Engineer: The target is pseudouridine synthase from Tissierellia: MRINKFIANSGYCSRRNADLLLEQGKVFVNGKLATKGIDISENDEVLVEGKKIKLEEAKKYYLLNKPIGYSSTAKAQFQEKIVLDLIDSKERIYPVGRLDKDSFGLLLLTNDGDLAFRLTHPSHNVEKEYIVKVDKTLKESDLKKLSSGIMLEGKITRKARFEMLDFKSNIVKVFLKEGRNRQIRKMFKTLDYNVISLERIAFGKIKLGKLKVGNYRELSKEEIEYLRSL

The starting minibinder is: MSNLTVEEKLKLLLEIFEELEKTEKFKDDDDLDSIKDYANTAYGVVKNSGINAEEYLKEVIKQIEENPEIYEAKKEEIEALK

Predicted structure:
């Protein structure tokens, strides 16, 4: 493979910029200064501006219906069941964000590091949808209180929207732009509801759909383009 | 000292966050949880891909610094990782 194509296929820069770096003496192959137009193999060590570079793996994007009892942390401990055990991938993938161990539903996994890093930024405001089951019949007045925002542990609760699934039910759909599964549990607890089931069913326009618990699928091209637009 | 890898520094940050979560002040803190989630993603990317992710570490530290109560709780440890 030509050296400038290798640098471009590593994701470092364009082929044109790779040629400039070669002309500037910024590229080394096996400890020797590289020149434009040389060929390299996969076993060669290539440094660009002092950084070792590698060919990019094919990008993979998975949607998992996470079962209860699996950890979504990248730092596994103590024989812990982790979500990575559920996906048969040759590529080294990682979760985009987290779901609590005692929650289930939609979890994204990818080897697209820049996308994953951007989507998990604390300021990111993608709306998430949850199905929440509580331990007793929900009062509409209580949902109105939760929707208007309440003081929780010295902070104003993050905005949420609530939809009753059935009249006089204990099941509600919750829409959050910010916060975590634990925030939903805290919100209901302030009005003496205990959350007994918490499922994430959407990440923006990406829906869990009919995917069964413990199963996974690849994202469609449209879903990938949507994530990149966020 | 300064020869820790980005991967090792991110792992240490996650340990710092776990330690903070054991305290009454931070055990249910939403800002810490969000930053921990961000750092966990950065760690997973660096661990599994091997790319030079110095910018990921810098951005995680920036998010910590934007949350003064978290930053001041572990100021010396966080500054040592810069």
């Amino acid at each position: 493979m030509r050296i400038n194509k290798f640098i471009a296929n590593s994701g470092y820069c364009s082929r044109r910029n790779a040629d400039l770096l070669l002309e500037q003496g910024k590229v080394f192959v096996n400890g020797k200064l590289a020149t434009k137009g040389i060929d390299i193999s996969e076993n060669d060590e290539v440094l660009v501006e002092g950084k070792k570079i590698k060919l990019e793996e094919a990008k993979k994007y998975y949607l998992l219906n996470k079962p209860i009892g699996y950890s979504s942390t990248a730092k596994a401990q103590f024989q812990e069941k982790i979500v990575l055990d559920l996906i048969d991938s040759k590529e080294r993938i990682y979760p985009v964000g987290r779901l609590d161990k005692d929650s289930f539903g939609l979890l994204l996994l990818t080897n697209d590091g820049d996308l994953a890093f951007r989507l998990t930024h604390p300021s990111h405001n993608v709306e998430k949808e949850y199905i929440v089951k509580v331990d007793k019949t929900l009062k509409e007045s209580d949902l109105k209180k939760l929707s208007s925002g309440i003081m929780l542990e010295g902070k104003i609760t993050r905005k949420a929207r609530f939809e009753m699934l059935d009249f006089k039910s204990n099941i509600v759909k919750v829409f959050l732009k910010e916060g975590r599964n634990r925030q939903i549990r805290k919100m209901f607890k302030t009005l003496d509801y205990n959350v007994i089931s918490l499922e994430r069913i959407a990440f923006g326009k990406i829906k869990l759909g009919k995917l069964k618990v413990g199963n996974y699928r690849e994202l469609s091209k449209e879903e990938i383009e949507y994530l990149r637009s966020l | 000292m300064s020869n820790l890898t980005v991967e090792e520094k991110l792992k240490l940050l996650l340990e710092i966050f776990e330690e903070l979560e054991k305290t009454e002040k931070f055990k249910d803190d939403d800002d810490l949880d969000s930053i921990k989630d961000y750092a966990n993603t950065a760690y997973g990317v660096v661990k599994n891909s091997g790319i030079n992710a110095e910018e990921y570490l810098k951005e995680v530290i920036k998010q910590i610094e934007e949350n003064p109560e978290i930053y001041e709780a572990k100021k010396e440890e966080i500054e040592a990782l810069k």

Analyst: All structures and binding outcomes here are computational predictions, with no assay behind them.

Engineer: Binder Lys36 sits in helix 2, near the target's similarly charged Arg98. Is binding worse or better with Lys36 to Phe?

Analyst: Better, by prediction, so this variant becomes the baseline. Phe36 rests against that arginine, probably replacing charge repulsion with useful packing.

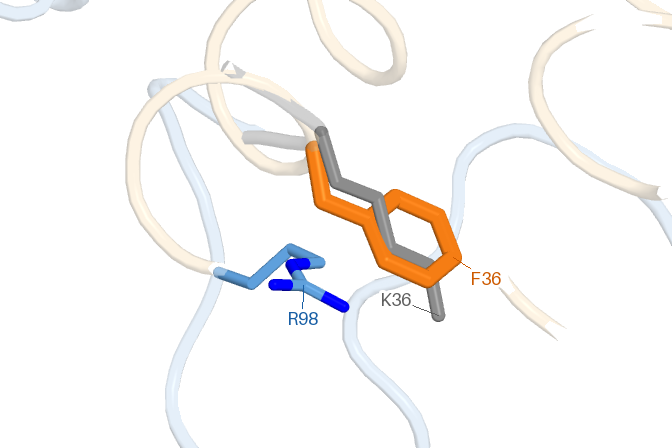
Lys36 to Phe beside target Arg98, with the old side chain gray, the new one orange and target residues blue. Each close-up shows one of several predicted models, with close polar atoms joined by dashes; the text counts only contacts that most of the models share.

Engineer: Binder Ala42, in helix 2, touches target Phe117. Categorise Ala42 to Leu: affinity-enhancing, affinity-reducing, or affinity-neutral.

Analyst: Strongly affinity-reducing in the model. Leucine still touches that ring, but helix 3 loses hydrogen bonds to target Asp114 and His121. The extra bulk may displace its neighbours.

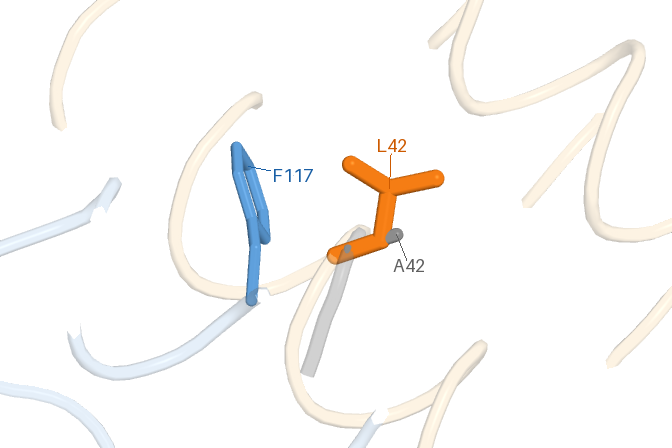
Ala42 to Leu beside target Phe117.

Engineer: Binder Asp33 forms salt bridges with target Arg98, Arg180 and Arg182, while binder Tyr56 contacts target Asp114 and Phe117. How does Asp33 to Tyr with Tyr56 to Asn look?

Analyst: Poor; predicted binding deteriorates. Tyr33 hydrogen-bonds to target Asn181 and the Arg98 backbone but cannot form salt bridges. Asn56 loses the hydrogen bond to target Asp114. Either mutation could be responsible.

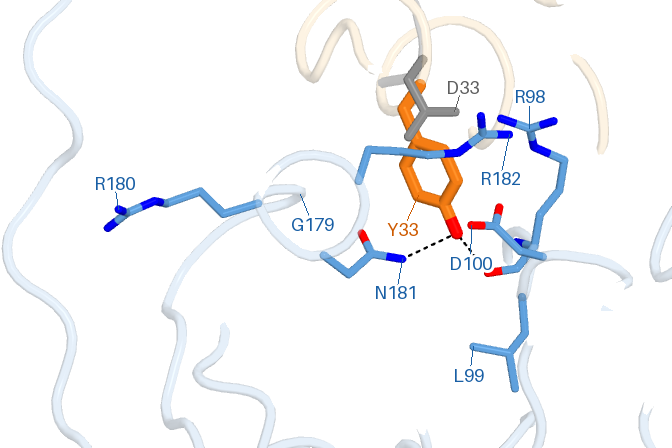
Asp33 to Tyr among target Arg98, Arg180, Asn181 and Arg182.

Engineer: Binder Asn40, in helix 2, hydrogen-bonds to the target backbone at Ser72 and Ala74. Is binding worse or better with Asn40 to Ile?

Analyst: Far worse, as modelled. Isoleucine retains only the contact with target Arg98. Its side chain cannot hydrogen-bond, which likely leaves the target loop unanchored.

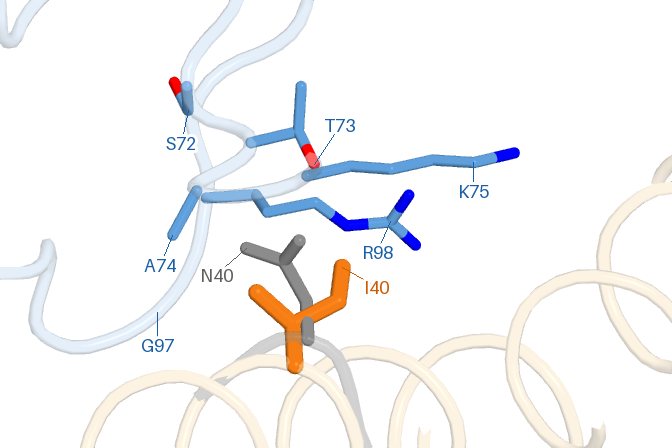
Asn40 to Ile near target Ser72, Thr73, Ala74 and Arg98.

Engineer: Further along helix 2, Val45 lies against target Tyr94 and Gly113. How would you categorise Val45 to Ile?

Analyst: Affinity-enhancing by prediction, and it joins Phe36 in the baseline. Isoleucine keeps both contacts and also reaches target Phe117, apparently covering this hydrophobic patch more fully with one extra carbon.

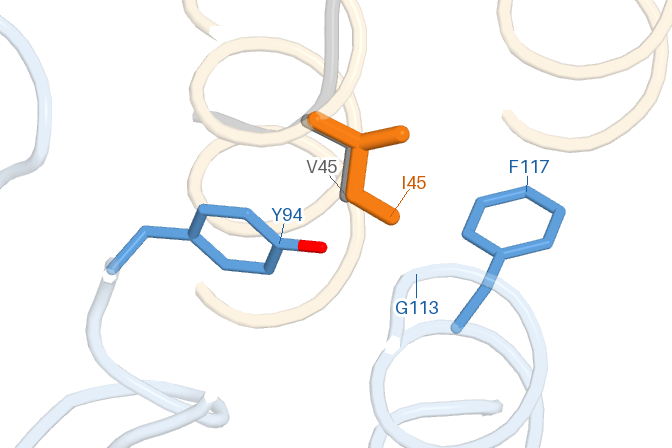
Val45 to Ile with target Tyr94, Gly113 and Phe117.

Engineer: Binder loop residue Asp29 grazes target Arg182 and Lys186, and binder Asp37 pairs with target Arg98 and Arg180. How does Asp29 to Ile with Asp37 to Asn look?

Analyst: Unremarkable, with predicted binding about unchanged, so neither is kept. Ile29 makes no lasting contact, and Asn37 hydrogen-bonds to target Arg98. Binder Asp30 and Asp31 gain salt bridges to target Arg180, perhaps compensating.

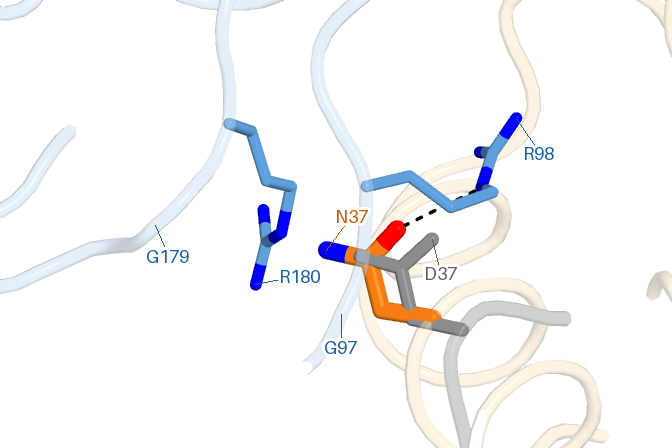
Asp37 to Asn near target Gly97, Arg98 and Arg180.

Engineer: Back at binder Asn40, which holds the backbone of target Ser72 and Ala74, is binding worse or better with Asn40 to Arg?

Analyst: The prediction is far worse. Those hydrogen bonds vanish, a positive charge lands near target Arg98, and helix 1 loses contacts with target Lys75. As with isoleucine, losing the amide's bonds seems central.

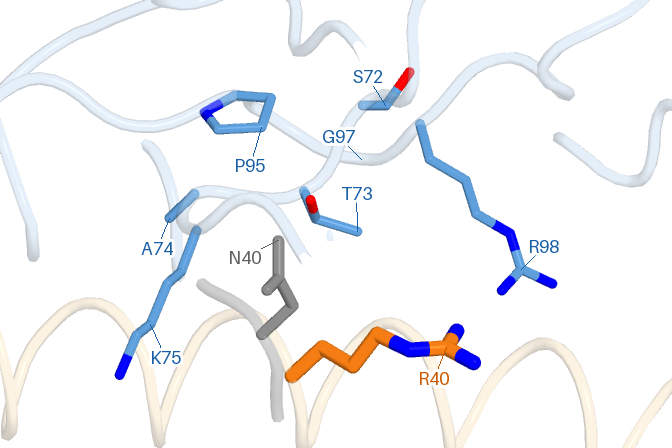
Asn40 to Arg near target Ser72, Ala74, Lys75 and Arg98.

Engineer: Binder Tyr38, in helix 2, nestles against target Phe117, Thr120, His121 and Pro122. Which category fits Tyr38 to His?

Analyst: Sharply affinity-reducing, as computed. Histidine keeps those partners and adds a hydrogen bond to the target's Phe117 backbone, so the contacts don't explain the drop. A smaller, more polar ring may suit this patch poorly.

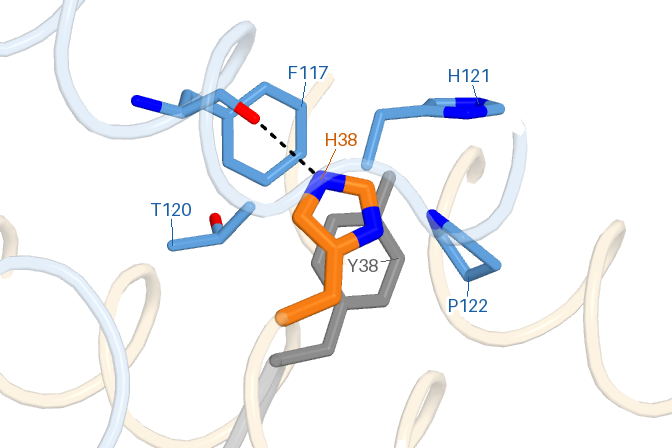
Tyr38 to His against target Phe117, Thr120, His121 and Pro122.

Engineer: In the binder's helix 1, Glu15 touches target Lys75. How does Glu15 to Asn look for binding?

Analyst: Unremarkable; expected binding is about the same, and the baseline stands. Asparagine hydrogen-bonds to that lysine, plausibly an even trade.

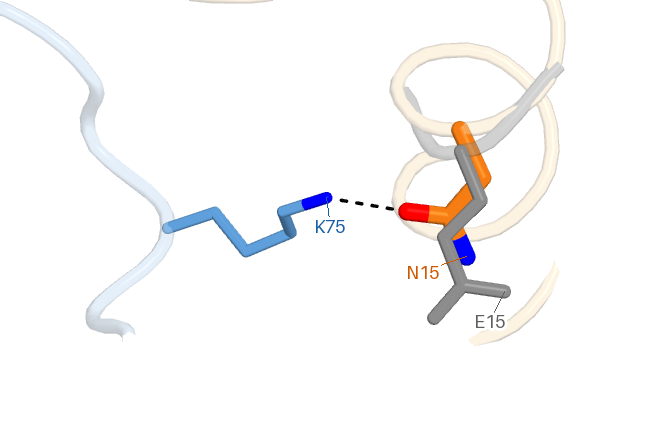
Glu15 to Asn beside target Lys75.

Engineer: Binder Asp37 lies against target Gly97 and Arg98, with salt bridges to Arg98 and Arg180. Is binding worse or better with Asp37 to Met?

Analyst: Worse, in the prediction. Methionine preserves the packing but loses the salt bridges. Since the variant carrying asparagine was tolerated, lost polarity may matter more than lost charge.

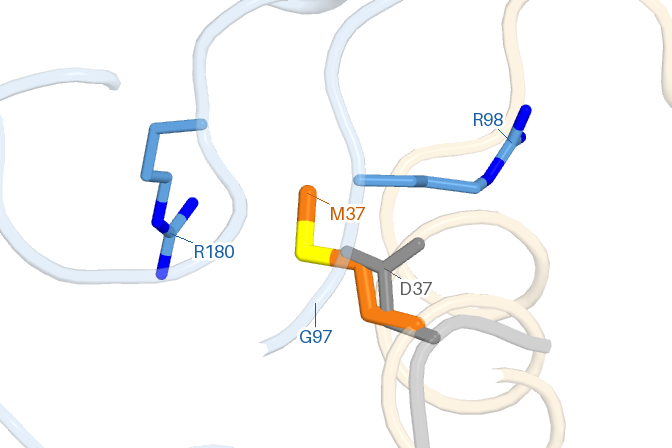
Asp37 to Met near target Gly97, Arg98 and Arg180.

Engineer: Binder Glu21, in helix 1, forms salt bridges with target Arg98 and Arg182. Categorise Glu21 to Asp.

Analyst: Affinity-reducing, as modelled. Only the bridge to target Arg182 survives. The charge is identical, but aspartate is probably too short to reach both arginines.

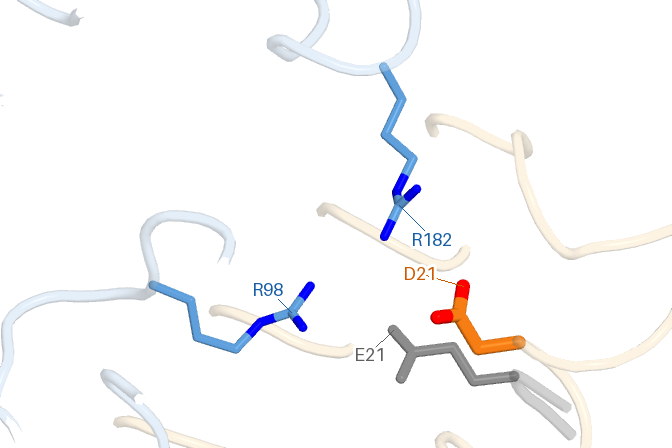
Glu21 to Asp with target Arg98 and Arg182.

Engineer: Binder Phe36 rests on target Arg98, while binder loop residue Ser49 has no consistent target contact. How does Phe36 to Met with Ser49 to Thr look?

Analyst: Promising: predicted binding improves, and both mutations enter the baseline. Met36 meets the same arginine and Thr49 still has no steady partner, so the contacts leave the gain unexplained. Flexible methionine might fit better, but neither mutation can be credited alone.

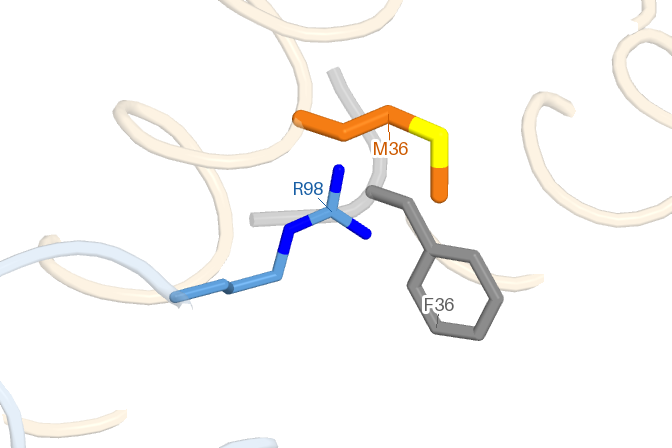
Phe36 to Met beside target Arg98.

Engineer: In this baseline, binder Asp37 touches target Gly97 and forms a salt bridge with Arg98. Is binding worse or better with Asp37 to Ser?

Analyst: Neither; it is predicted to be about unchanged, and aspartate stays. Serine touches both residues without the salt bridge, suggesting that a small polar side chain suffices.

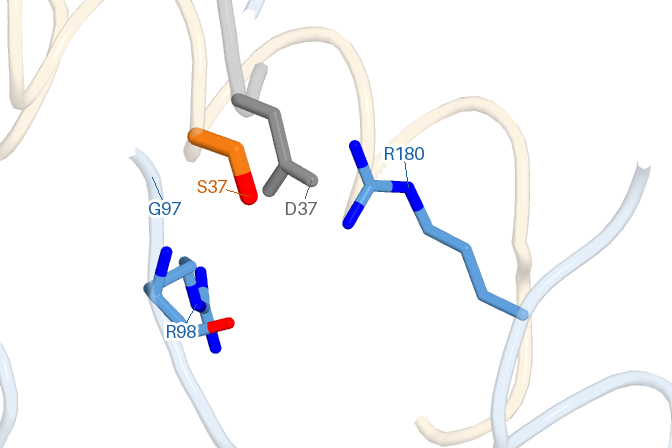
Asp37 to Ser near target Gly97, Arg98 and Arg180.

Engineer: Binder Tyr38 still covers target Phe117, Thr120, His121 and Pro122. How would you categorise Tyr38 to Gln?

Analyst: Strongly affinity-reducing, by prediction. Both this position and binder Ser34 lose touch with target Pro122. Like histidine, glutamine probably offers too little nonpolar surface.

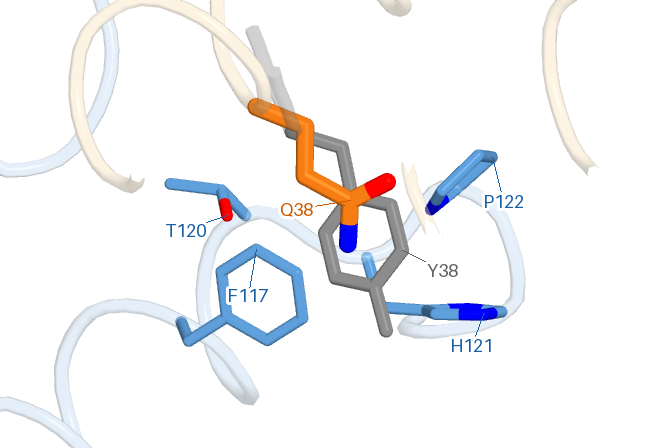
Tyr38 to Gln with target Phe117, Thr120, His121 and Pro122.

Engineer: In helix 1, binder Glu18 pairs with target Lys75 and hydrogen-bonds to Gln77, while binder Glu21 pairs with target Arg182. How does Glu18 to Lys with Glu21 to Arg look?

Analyst: Very poor; modelled binding deteriorates greatly. Lys18 only brushes target Gln77. Arg21 gains a salt bridge to target Asp100 but sits near target Arg98 and Arg182. Reversing both charges against this positive surface is the likely cause, though their shares are unknown.

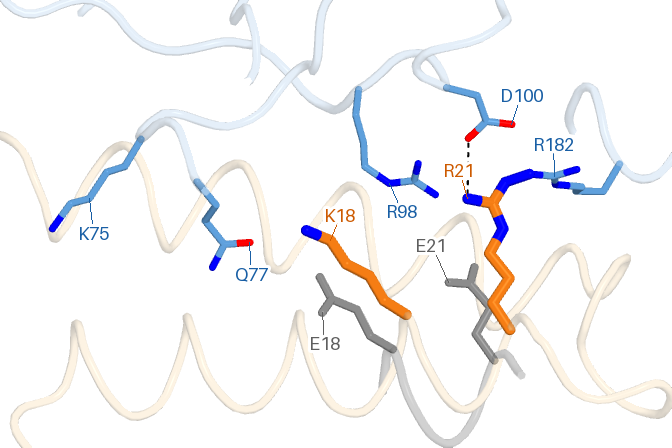
Glu18 to Lys and Glu21 to Arg near target Lys75, Gln77, Arg98, Asp100 and Arg182.

Engineer: Binder Asp37 contacts target Gly97 and Arg98, and binder Tyr38 covers the patch around target Phe117. Is binding worse or better with Asp37 to Glu plus Tyr38 to Met?

Analyst: Neither; computed binding is about level, so the baseline holds. Glu37 touches only target Gly97, while Met38 keeps all of tyrosine's partners. A large hydrophobic side chain may substitute for the ring, although the paired mutation leaves that uncertain.

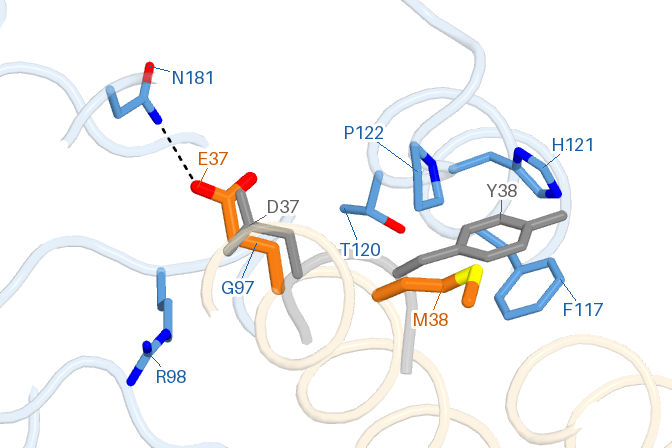
Asp37 to Glu and Tyr38 to Met near target Gly97, Arg98, Phe117 and Pro122.

Engineer: Which design is best overall?

Analyst: The one carrying Lys36 to Met, Val45 to Ile and Ser49 to Thr. It is predicted to bind far better than the start, with a confidently modelled interface: MSNLTVEEKLKLLLEIFEELEKTEKFKDDDDLDSIMDYANTAYGIVKNTGINAEEYLKEVIKQIEENPEIYEAKKEEIEALK

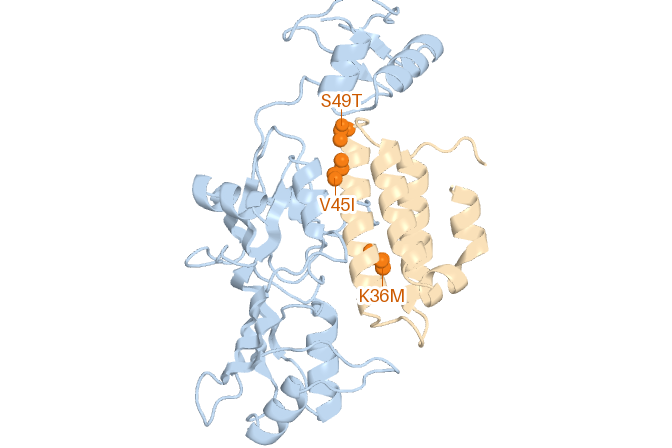
The final complex, with the target pale blue, the binder pale orange and side chains that differ from the start as orange spheres.

Engineer: What does this target want from a binder?

Analyst: The predictions favor an interface centred on the binder's helix 2. Its Asn40 should stay to hydrogen-bond with the backbone of target Ser72 and Ala74. Around target Phe117, they favor tyrosine or possibly methionine at binder position 38, small alanine at 42 and isoleucine at 45.

Facing the target's Lys75 and arginines, they favor acids at binder positions 18, 21 and 33, with glutamate's reach at 21, though the evidence for 18 and 33 comes from paired mutations. Binder position 36 prefers an uncharged side chain that can lie against target Arg98, while 37 accepts several polar ones.

In the binder, the predictions argue against positive charges near those arginines, replacing Asn40, leucine's bulk at 42, methionine at 37, and histidine or glutamine at 38.